# Redesigning a minibinder for the HrpA C-terminal domain

The target is an RNA helicase HrpA C-terminal domain-containing protein from Betaproteobacteria.

Target sequence: MSEYTGLQKRLAGLKAYPDVLADLQGQLAGLLPKDFLVCFSWEQLAQFPRYLKAASVRLDKLRNNPARDAQLMAEWKSLANAWEREALNKRRAGVRDEQVESFRWLLEELRVGLYAQELKTPMPVSVKRLQKIWESRPR

Starting binder sequence: GREEYRRAFLRFYRIARRTHGNDKFAQKFDSAFQKYDENDDGDDDDDDDDEFFDLLVDLFFDLLEALPE

Modelled complex:
């Protein structure tokens, strides 16, 4: 049974934590649009199992400490929301901004670093580090 | 549609095979893909596309999780 199938089953039982459920559902929708094999590179696709494993690890930890999960989510969601707003603005303007497009993948690595640090990330990630990258991006 | 998804998966599969040099994944993919086609009732509506997409996602993760990385 794939990590994806196992994760979907666990999400189906996650109604007690609606904010976490919504976040993970949004994460999966963003990774697996109908055209995901066409619109993402091999290097991006190759990371997906690790991203879903991190979501599974997050759910394991959620059971033991839901307050910690909420604290972590509060720390990074303002950054994710700032990115989403800018990505939407660029899409509505018909502008492709490579810095904005690439930042979504740093947010995926941030999820791994915050919720499943034991899986490791290819580069250091933290909210403070990604905030600095976001604020100093070429405009 | 289904043929577009099949082509995209075959492209992905060829990249993975070059990386690992192994035909086991071709057999697994073709076997599952053929089984899905043989069970198709010939109705080409949106529900059939969703079932095929779900199969494709399962095959994608099964193949990636079988790769040594």
């Amino acid at each position: 049974m794939s990590e994806y199938t196992g994760l979907q089953k666990r999400l189906a039982g996650l109604k007690a934590y609606p904010d976490v459920l919504a976040d993970l559902q949004g994460q999966l929708a963003g990774l697996l649009p109908k055209d995901f094999l066409v619109c993402f590179s091999w290097e991006q696709l190759a990371q997906f199992p690790r991203y879903l494993k991190a979501a599974s690890v997050r759910l394991d930890k959620l059971r033991n400490n839901p307050a910690r999960d909420a604290q972590l989510m509060a720390e990074w969601k303002s950054l994710a929301n700032a990115w989403e707003r800018e990505a939407l603005n660029k899409r509505r303007a018909g502008v492709r901004d490579e810095q904005v497009e690439s930042f979504r993948w740093l947010l995926e690595e941030l999820r791994v670093g915050l919720y499943a640090q034991e899986l490791k990330t290819p580069m250091p990630v933290s909210v403070k580090r990604l905030q600095k990258i976001w604020e100093s991006r070429p405009r | 549609g289904r043929e577009e998804y099949r082509r995209a998966f075959l492209r992905f599969y060829r990249i993975a095979r070059r990386t690992h040099g192994n035909d086991k994944f071709a057999q697994k993919f073709d076997s599952a893909f053929q089984k899905y086609d043989e069970n198709d009732d010939g109705d080409d509506d949106d529900d059939d596309d969703d079932e095929f997409f779900d199969l494709l996602v399962d095959l994608f993760f099964d193949l990636l999780e079988a790769l040594p990385e």

All structures and binding effects described here are computed predictions, and none has been measured.

## Aspartate 58 to lysine

Changing aspartate 58 to lysine, in the binder's third helix, is predicted to be beneficial. Asp58 forms a hydrogen bond with the target's Thr5, which Lys58 gives up to lie against the target's Tyr4. The longer side chain probably offers the aromatic ring more nonpolar surface. Elsewhere, the binder's Phe12 and His20 gain contacts with the target's Leu45 and Trp42, respectively. This mutant becomes the best design so far.

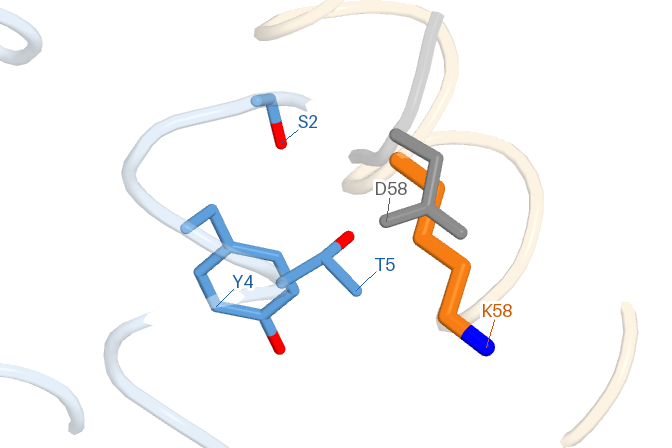
Aspartate 58 to lysine near the target's Ser2, Tyr4 and Thr5, with the old side chain in gray, the new one in orange and target residues in blue. Throughout, dashed lines are the polar contacts of just the one model drawn; some don't hold up in repeat predictions, and the text doesn't count them.

## Valine 57 to isoleucine

Valine 57 to isoleucine, also in the third helix, is inferior by the score to the best design so far. Both side chains sit against the target's Tyr4, Leu32 and Phe36, so the extra carbon finds no new partner. The contacts do not explain the decline, and Val57 stays.

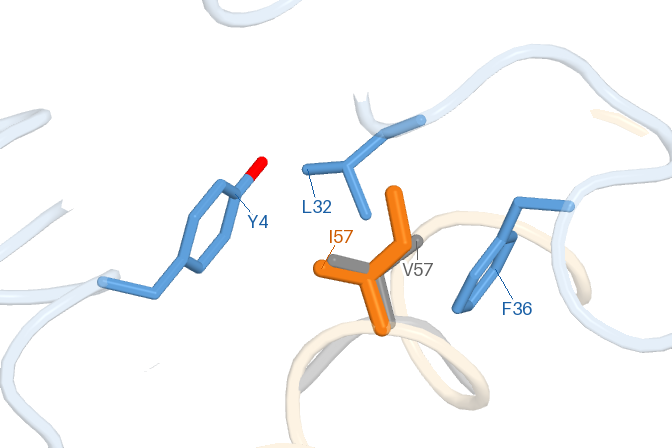
Valine 57 to isoleucine beside the target's Tyr4, Leu32 and Phe36.

## Glutamate 4 to leucine, alanine 8 to glutamine, arginine 18 to methionine

Together, these replacements in the binder's first helix are predicted to be beneficial. Neither Glu4 nor Arg18 has a lasting partner, whereas Leu4 rests against the target's Lys34 and Asp35, and Met18 reaches its Trp42. Gln8 keeps alanine's contact with the target's Leu37 and adds hydrogen bonds to the backbone of Lys34, Leu37 and Val38. An amide suits this stretch because it can both donate and accept hydrogen bonds.

The binder's Arg11 also gains backbone hydrogen bonds, while its Tyr5, Phe9 and Phe12 lose contacts. No single replacement can take the credit, and all three are carried forward.

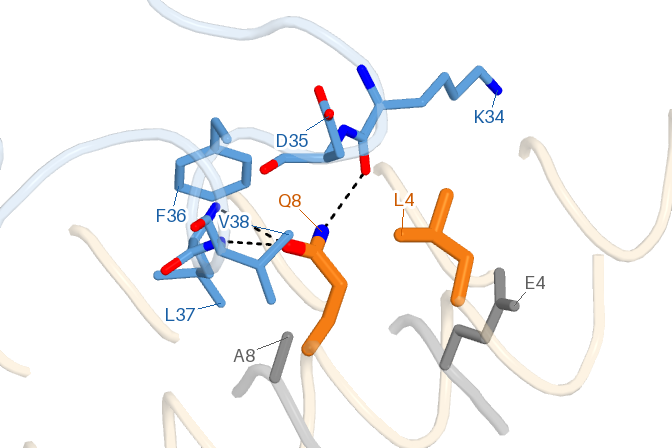
Alanine 8 to glutamine and glutamate 4 to leucine along target residues Lys34 to Val38.

## Leucine 56 to phenylalanine

Leucine 56 to phenylalanine, in the third helix, is predicted to be strongly deleterious. Leu56 nestles against the target's Phe36 and Leu37, but Phe56 keeps no stable contact. The binder's Leu4 and Gln8 also lose their links to the target's Lys34. The rigid ring may fit poorly here and shift the neighboring helix. Leu56 is retained.

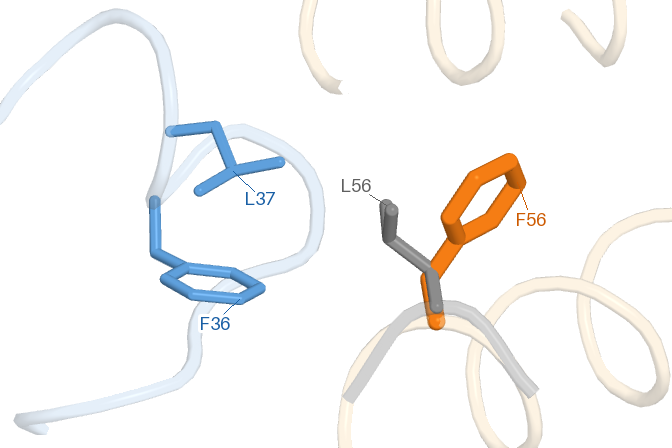
Leucine 56 to phenylalanine with the target's Phe36 and Leu37.

## Aspartate 54 to glutamate, valine 57 to isoleucine

This pair of third-helix replacements is superior by the score. Asp54 has no regular partner, while Glu54, one carbon longer, lies against the target's Tyr4 and hydrogen-bonds to it. Ile57 meets the same target residues as valine: Tyr4, Leu32 and Phe36.

Since isoleucine alone fared worse earlier, Glu54 is the more plausible source of the gain. However, it is not tested alone, and the surrounding design has changed. Both replacements enter the best design so far.

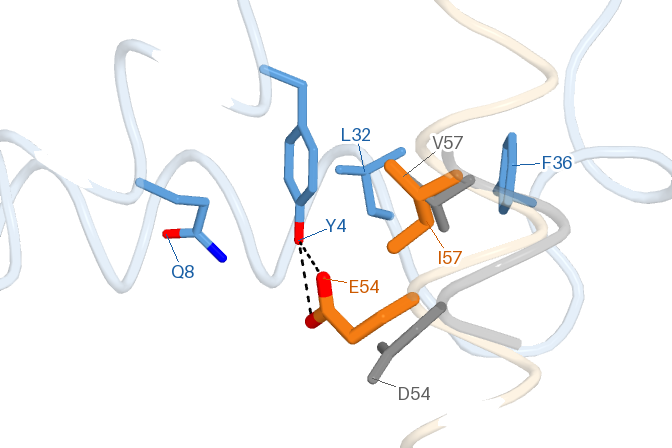
Aspartate 54 to glutamate and valine 57 to isoleucine with the target's Tyr4, Gln8, Leu32 and Phe36.

## Leucine 64 to alanine

A strongly deleterious effect is predicted for leucine 64 to alanine, late in the third helix. Leu64 spans the target's Trp42 and Pro49, whereas alanine reaches only Pro49. The binder's Met18 and Thr19 also lose Trp42, although its Leu67 moves in. A methyl group seems too small to support the packing around this tryptophan, and the replacement is dropped.

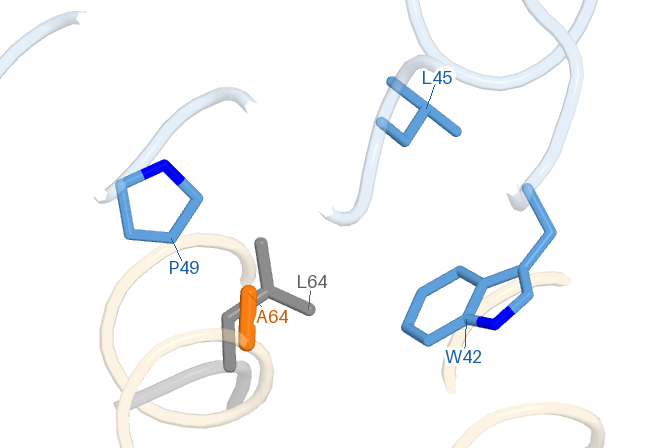
Leucine 64 to alanine near the target's Trp42, Leu45 and Pro49.

## Arginine 11 to glutamine, serine 31 to arginine, proline 68 to leucine

This mutant is far inferior by the score. In the first helix, Arg11 touches the target's Leu37 and hydrogen-bonds to the backbone of Leu37 and Phe40, while the shorter Gln11 only grazes Val38. Position 31, in the second helix, makes no consistent contact with either side chain. In the binder's tail, Leu68 brushes the target's Pro49, where proline has no steady partner.

The binder's Gln8 also loses backbone hydrogen bonds. The blame cannot be divided from this mutant alone, and none of its replacements is kept.

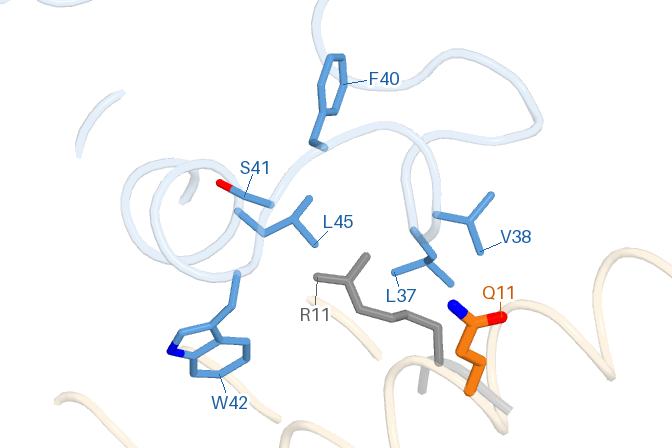
Arginine 11 to glutamine with the target's Leu37, Val38, Phe40, Ser41, Trp42 and Leu45.

## Isoleucine 15 to valine, methionine 18 to glutamate, phenylalanine 60 to isoleucine, phenylalanine 61 to asparagine

These four replacements are predicted to be severely deleterious. Before the change, Ile15 and Met18 in the first helix cover the target's Trp42. In the third helix, Phe60 meets the target's Phe36, Leu37 and Leu45, and Phe61 sits among Tyr4, Leu32, Phe48, Pro49 and Leu52.

The mutant cannot be placed reliably on the target, so its contacts are unknown. Shrinking hydrophobic side chains and introducing polar ones probably undermines the center of the interface. The set is discarded.

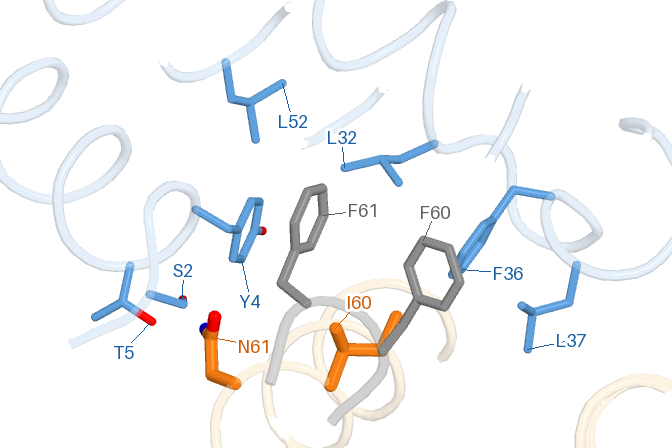
Phenylalanine 60 to isoleucine and phenylalanine 61 to asparagine, overlaid on the earlier design's pose, with target residues including Tyr4, Leu32, Phe36, Leu37 and Leu52.

## Leucine 64 to alanine, leucine 67 to isoleucine

By the score, this combination is far inferior to the best design so far. Ala64 again keeps the target's Pro49 and loses Trp42. In the binder's tail, Ile67 settles against Trp42, which Leu67 only skims. That contact apparently cannot make up for the small side chain at 64, and the binder's Leu4 and Arg11 lose contacts too. Neither replacement is adopted.

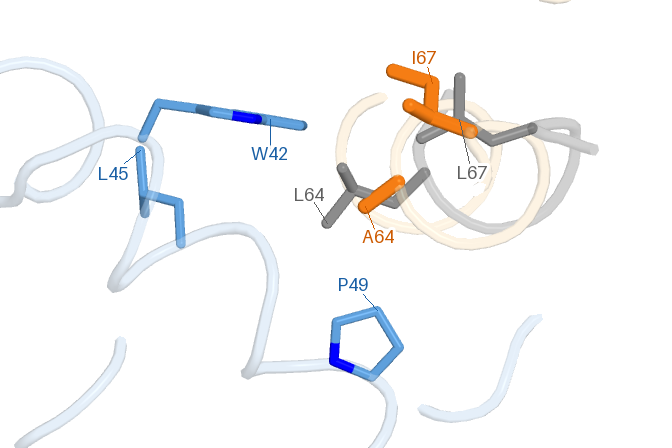
Leucine 64 to alanine and leucine 67 to isoleucine around the target's Trp42, Leu45 and Pro49.

## Aspartate 50 to tryptophan, glutamate 65 to leucine

Making both changes in the third helix is predicted to be highly deleterious. Asp50 forms a salt bridge with the target's Lys34, while Glu65 touches its Ser2 and Glu3 and hydrogen-bonds to the Glu3 backbone. Neither Trp50 nor Leu65 finds a lasting partner. These sites appear to suit polar groups better than hydrophobic bulk, though their effects are not separated. Both acidic residues remain.

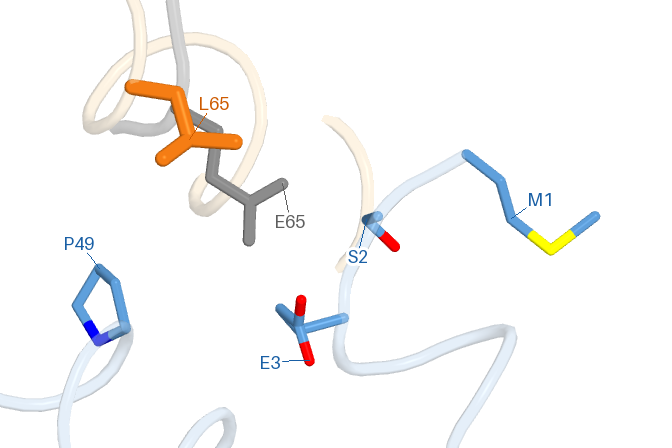
Glutamate 65 to leucine near the target's Met1, Ser2, Glu3 and Pro49.

## Proline 68 to leucine

On its own, proline 68 to leucine is far inferior by the score. Neither residue holds a contact with the target from this tail position, so direct interactions offer no explanation. Far away, the binder's Leu4 loses the target's Asp35, and its Gln8 loses hydrogen bonds to the target's Lys34 and Leu37.

Proline restricts the backbone and may help shape the binder's end. This replacement could also account for much of the earlier decline when it accompanied Gln11 and Arg31. Pro68 stays.

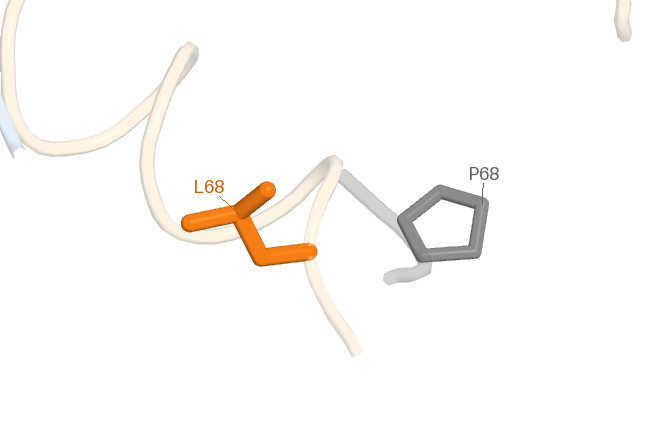
Proline 68 to leucine, with no target residue near enough to be drawn.

## Phenylalanine 53 to tyrosine, glutamate 54 to glutamine

The predicted effect of these third-helix replacements is strongly deleterious. Phe53 lies against the target's Pro33, Lys34 and Phe36. Tyr53 gains a hydrogen bond to the target's Leu32 backbone but loses Pro33, while Gln54 gives up glutamate's hydrogen bond and scarcely reaches the target's Tyr4.

The binder's Met18 and Thr19 also slip off the target's Trp42. The new hydrogen bond seems a poor trade for these losses, and the pair is set aside.

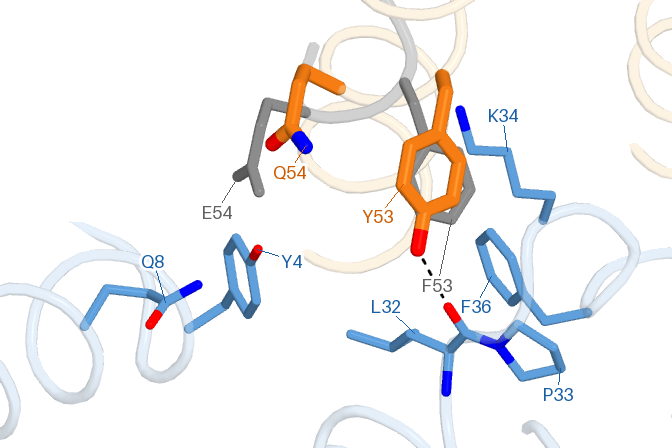
Phenylalanine 53 to tyrosine and glutamate 54 to glutamine with the target's Tyr4, Gln8, Leu32, Pro33, Lys34 and Phe36.

## Arginine 11 to methionine, threonine 19 to serine

This first-helix mutant is inferior by the score. Met11 exchanges arginine's backbone hydrogen bonds for nonpolar contact with the target's Leu37, Trp42 and Leu45. Ser19 lacks threonine's methyl group and no longer holds onto Trp42. Either change could be responsible, so the result does not show that position 11 needs arginine. Neither is carried forward.

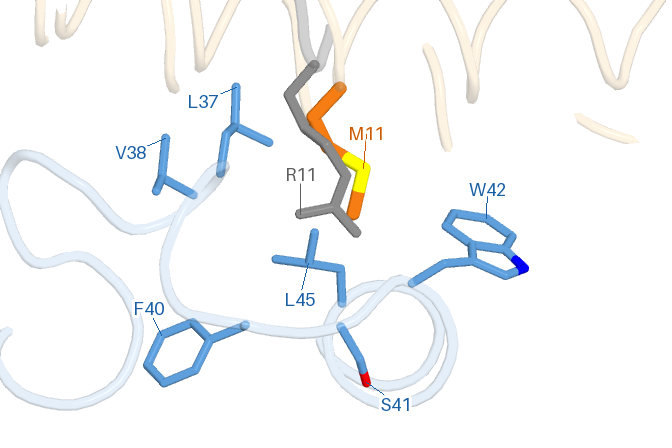
Arginine 11 to methionine with target residues including Leu37, Phe40, Trp42 and Leu45.

## Arginine 11 to valine, lysine 58 to glutamate, leucine 64 to valine, leucine 67 to isoleucine

As a group, these replacements are predicted to be beneficial. Val11 keeps contact with the target's Leu37 without arginine's hydrogen bonds. Glu58 rests on the target's Tyr4 as lysine does, suggesting that reach matters more than charge there.

Unlike alanine, Val64 still spans the target's Trp42 and Pro49, and Ile67 turns a glancing contact with Trp42 into a firm one. The binder's Phe60 also gains the target's Phe48. The individual contributions are unresolved, and all four join the best design so far.

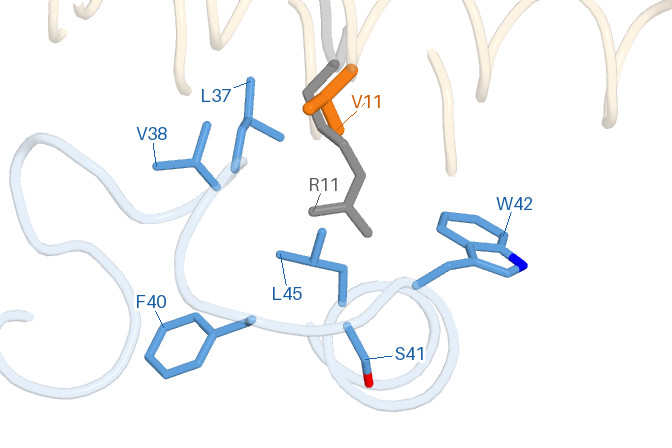
Arginine 11 to valine with target residues including Leu37, Val38, Phe40 and Trp42.

## Valine 11 to glutamine, valine 64 to alanine

This mutant is far inferior by the score. Gln11 preserves valine's contact with the target's Leu37, but Ala64 once more loses Trp42 and keeps only Pro49. The binder's Leu63 picks up Trp42, without rescuing the design. Given the earlier results, Ala64 is the likelier culprit. Both valines stay.

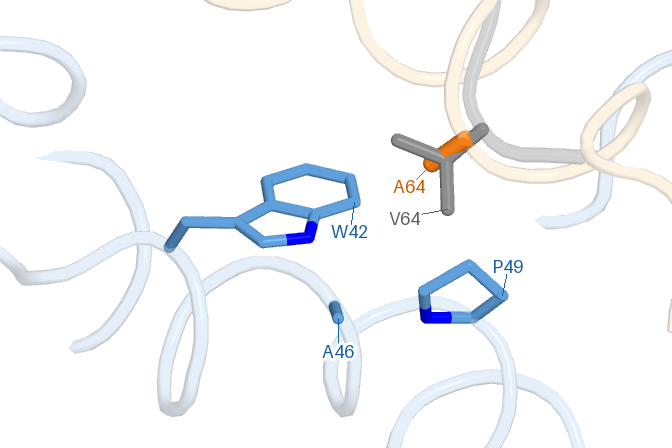
Valine 64 to alanine beside the target's Trp42, Ala46 and Pro49.

## Valine 11 to glutamine, proline 68 to leucine

Combining these replacements is predicted to be deleterious. Gln11 again touches the target's Leu37, and Leu68 makes only faint contact with its Ala46 and Pro49. The binder's Gln8 loses a hydrogen bond to the target's Phe36 backbone, and its Thr19 loses Trp42. The result fits the earlier cost of removing Pro68, though Gln11 may contribute. The mutant is not kept.

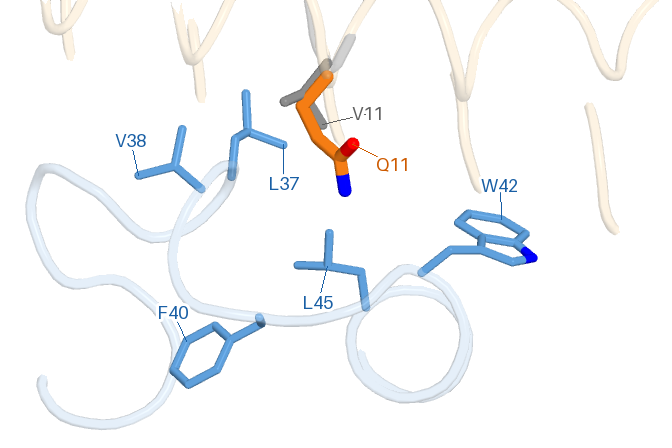
Valine 11 to glutamine with the target's Leu37, Val38, Phe40, Trp42 and Leu45.

## Glutamine 8 to glutamate, glutamine 34 to glutamate, isoleucine 57 to valine, aspartate 62 to glutamate

A strongly deleterious outcome is predicted for this set. Gln8 hydrogen-bonds to the backbone of the target's Lys34, Phe36 and Leu37, whereas Glu8 merely touches Val38. A carboxylate cannot donate hydrogen bonds to backbone carbonyls, and it may be repelled by the target's Asp35.

The binder's position 34 stays off the interface, Val57 keeps isoleucine's partners, and Glu62 loses only aspartate's faint contact with the target's Ser2. Glu8 is thus the leading suspect, though it is not tested alone. All four replacements are dropped.

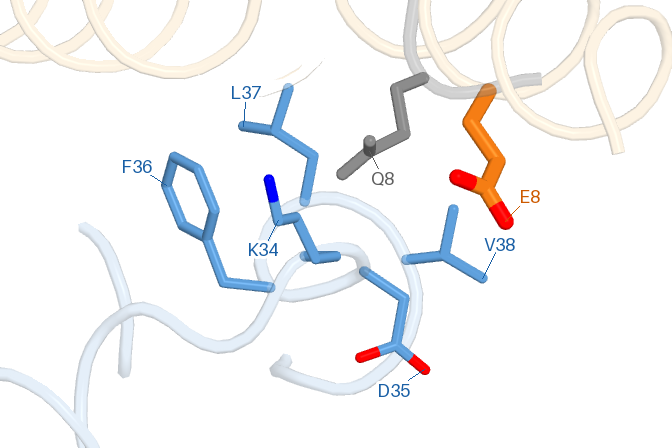
Glutamine 8 to glutamate along target residues Lys34 to Val38.

## What this target wants from a binder

The best design overall is the mutant that introduces Val11, Glu58, Val64 and Ile67, and it also carries Leu4, Gln8, Met18, Glu54 and Ile57 from earlier mutants. It is far superior to the starting binder by the score, and its interface is predicted with confidence.

Final binder sequence: GRELYRRQFLVFYRIARMTHGNDKFAQKFDSAFQKYDENDDGDDDDDDDDEFFELLIELFFDLVEAIPE

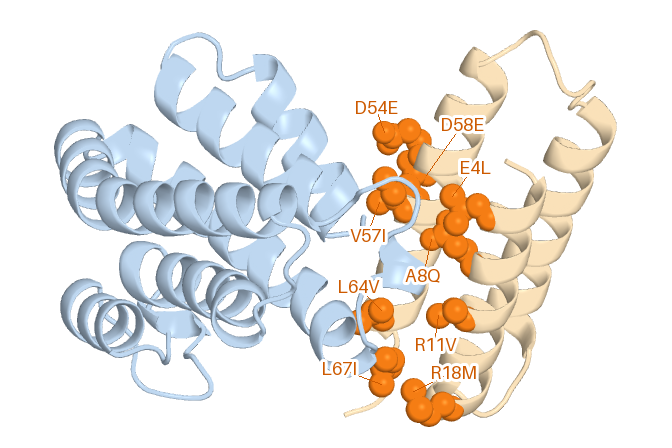
The final complex, with the target in pale blue, the binder in pale orange and side chains that differ from the start as orange spheres.

The predictions favor a hydrophobic center on the binder's third helix. Phe53, Leu56, Ile57, Phe60 and Phe61 together cover the target's Tyr4, Leu32, Phe36, Leu37 and their neighbors. The binder's Ile15, Met18, Thr19, Val64 and Ile67 surround the target's Trp42, and position 64 appears to need a side chain large enough to reach it, such as valine or leucine. Compact Val11 and aromatic Phe12 add cover over the target's Leu37.

Around that center, the favored designs place polar groups where they have partners. The binder's Gln8 hydrogen-bonds to the target backbone from Lys34 to Leu37, Asp50 pairs with the target's Lys34, Glu54 with its Tyr4, and Glu65 with its Glu3 backbone. Position 58 accommodates a long side chain of either charge.

The predictions argue most directly against phenylalanine at 56, alanine at 64 and leucine in place of Pro68. On the evidence of combined replacements, they also discourage an acid at 8, hydrophobic residues at 50 and 65, and smaller or more polar side chains at 60 and 61.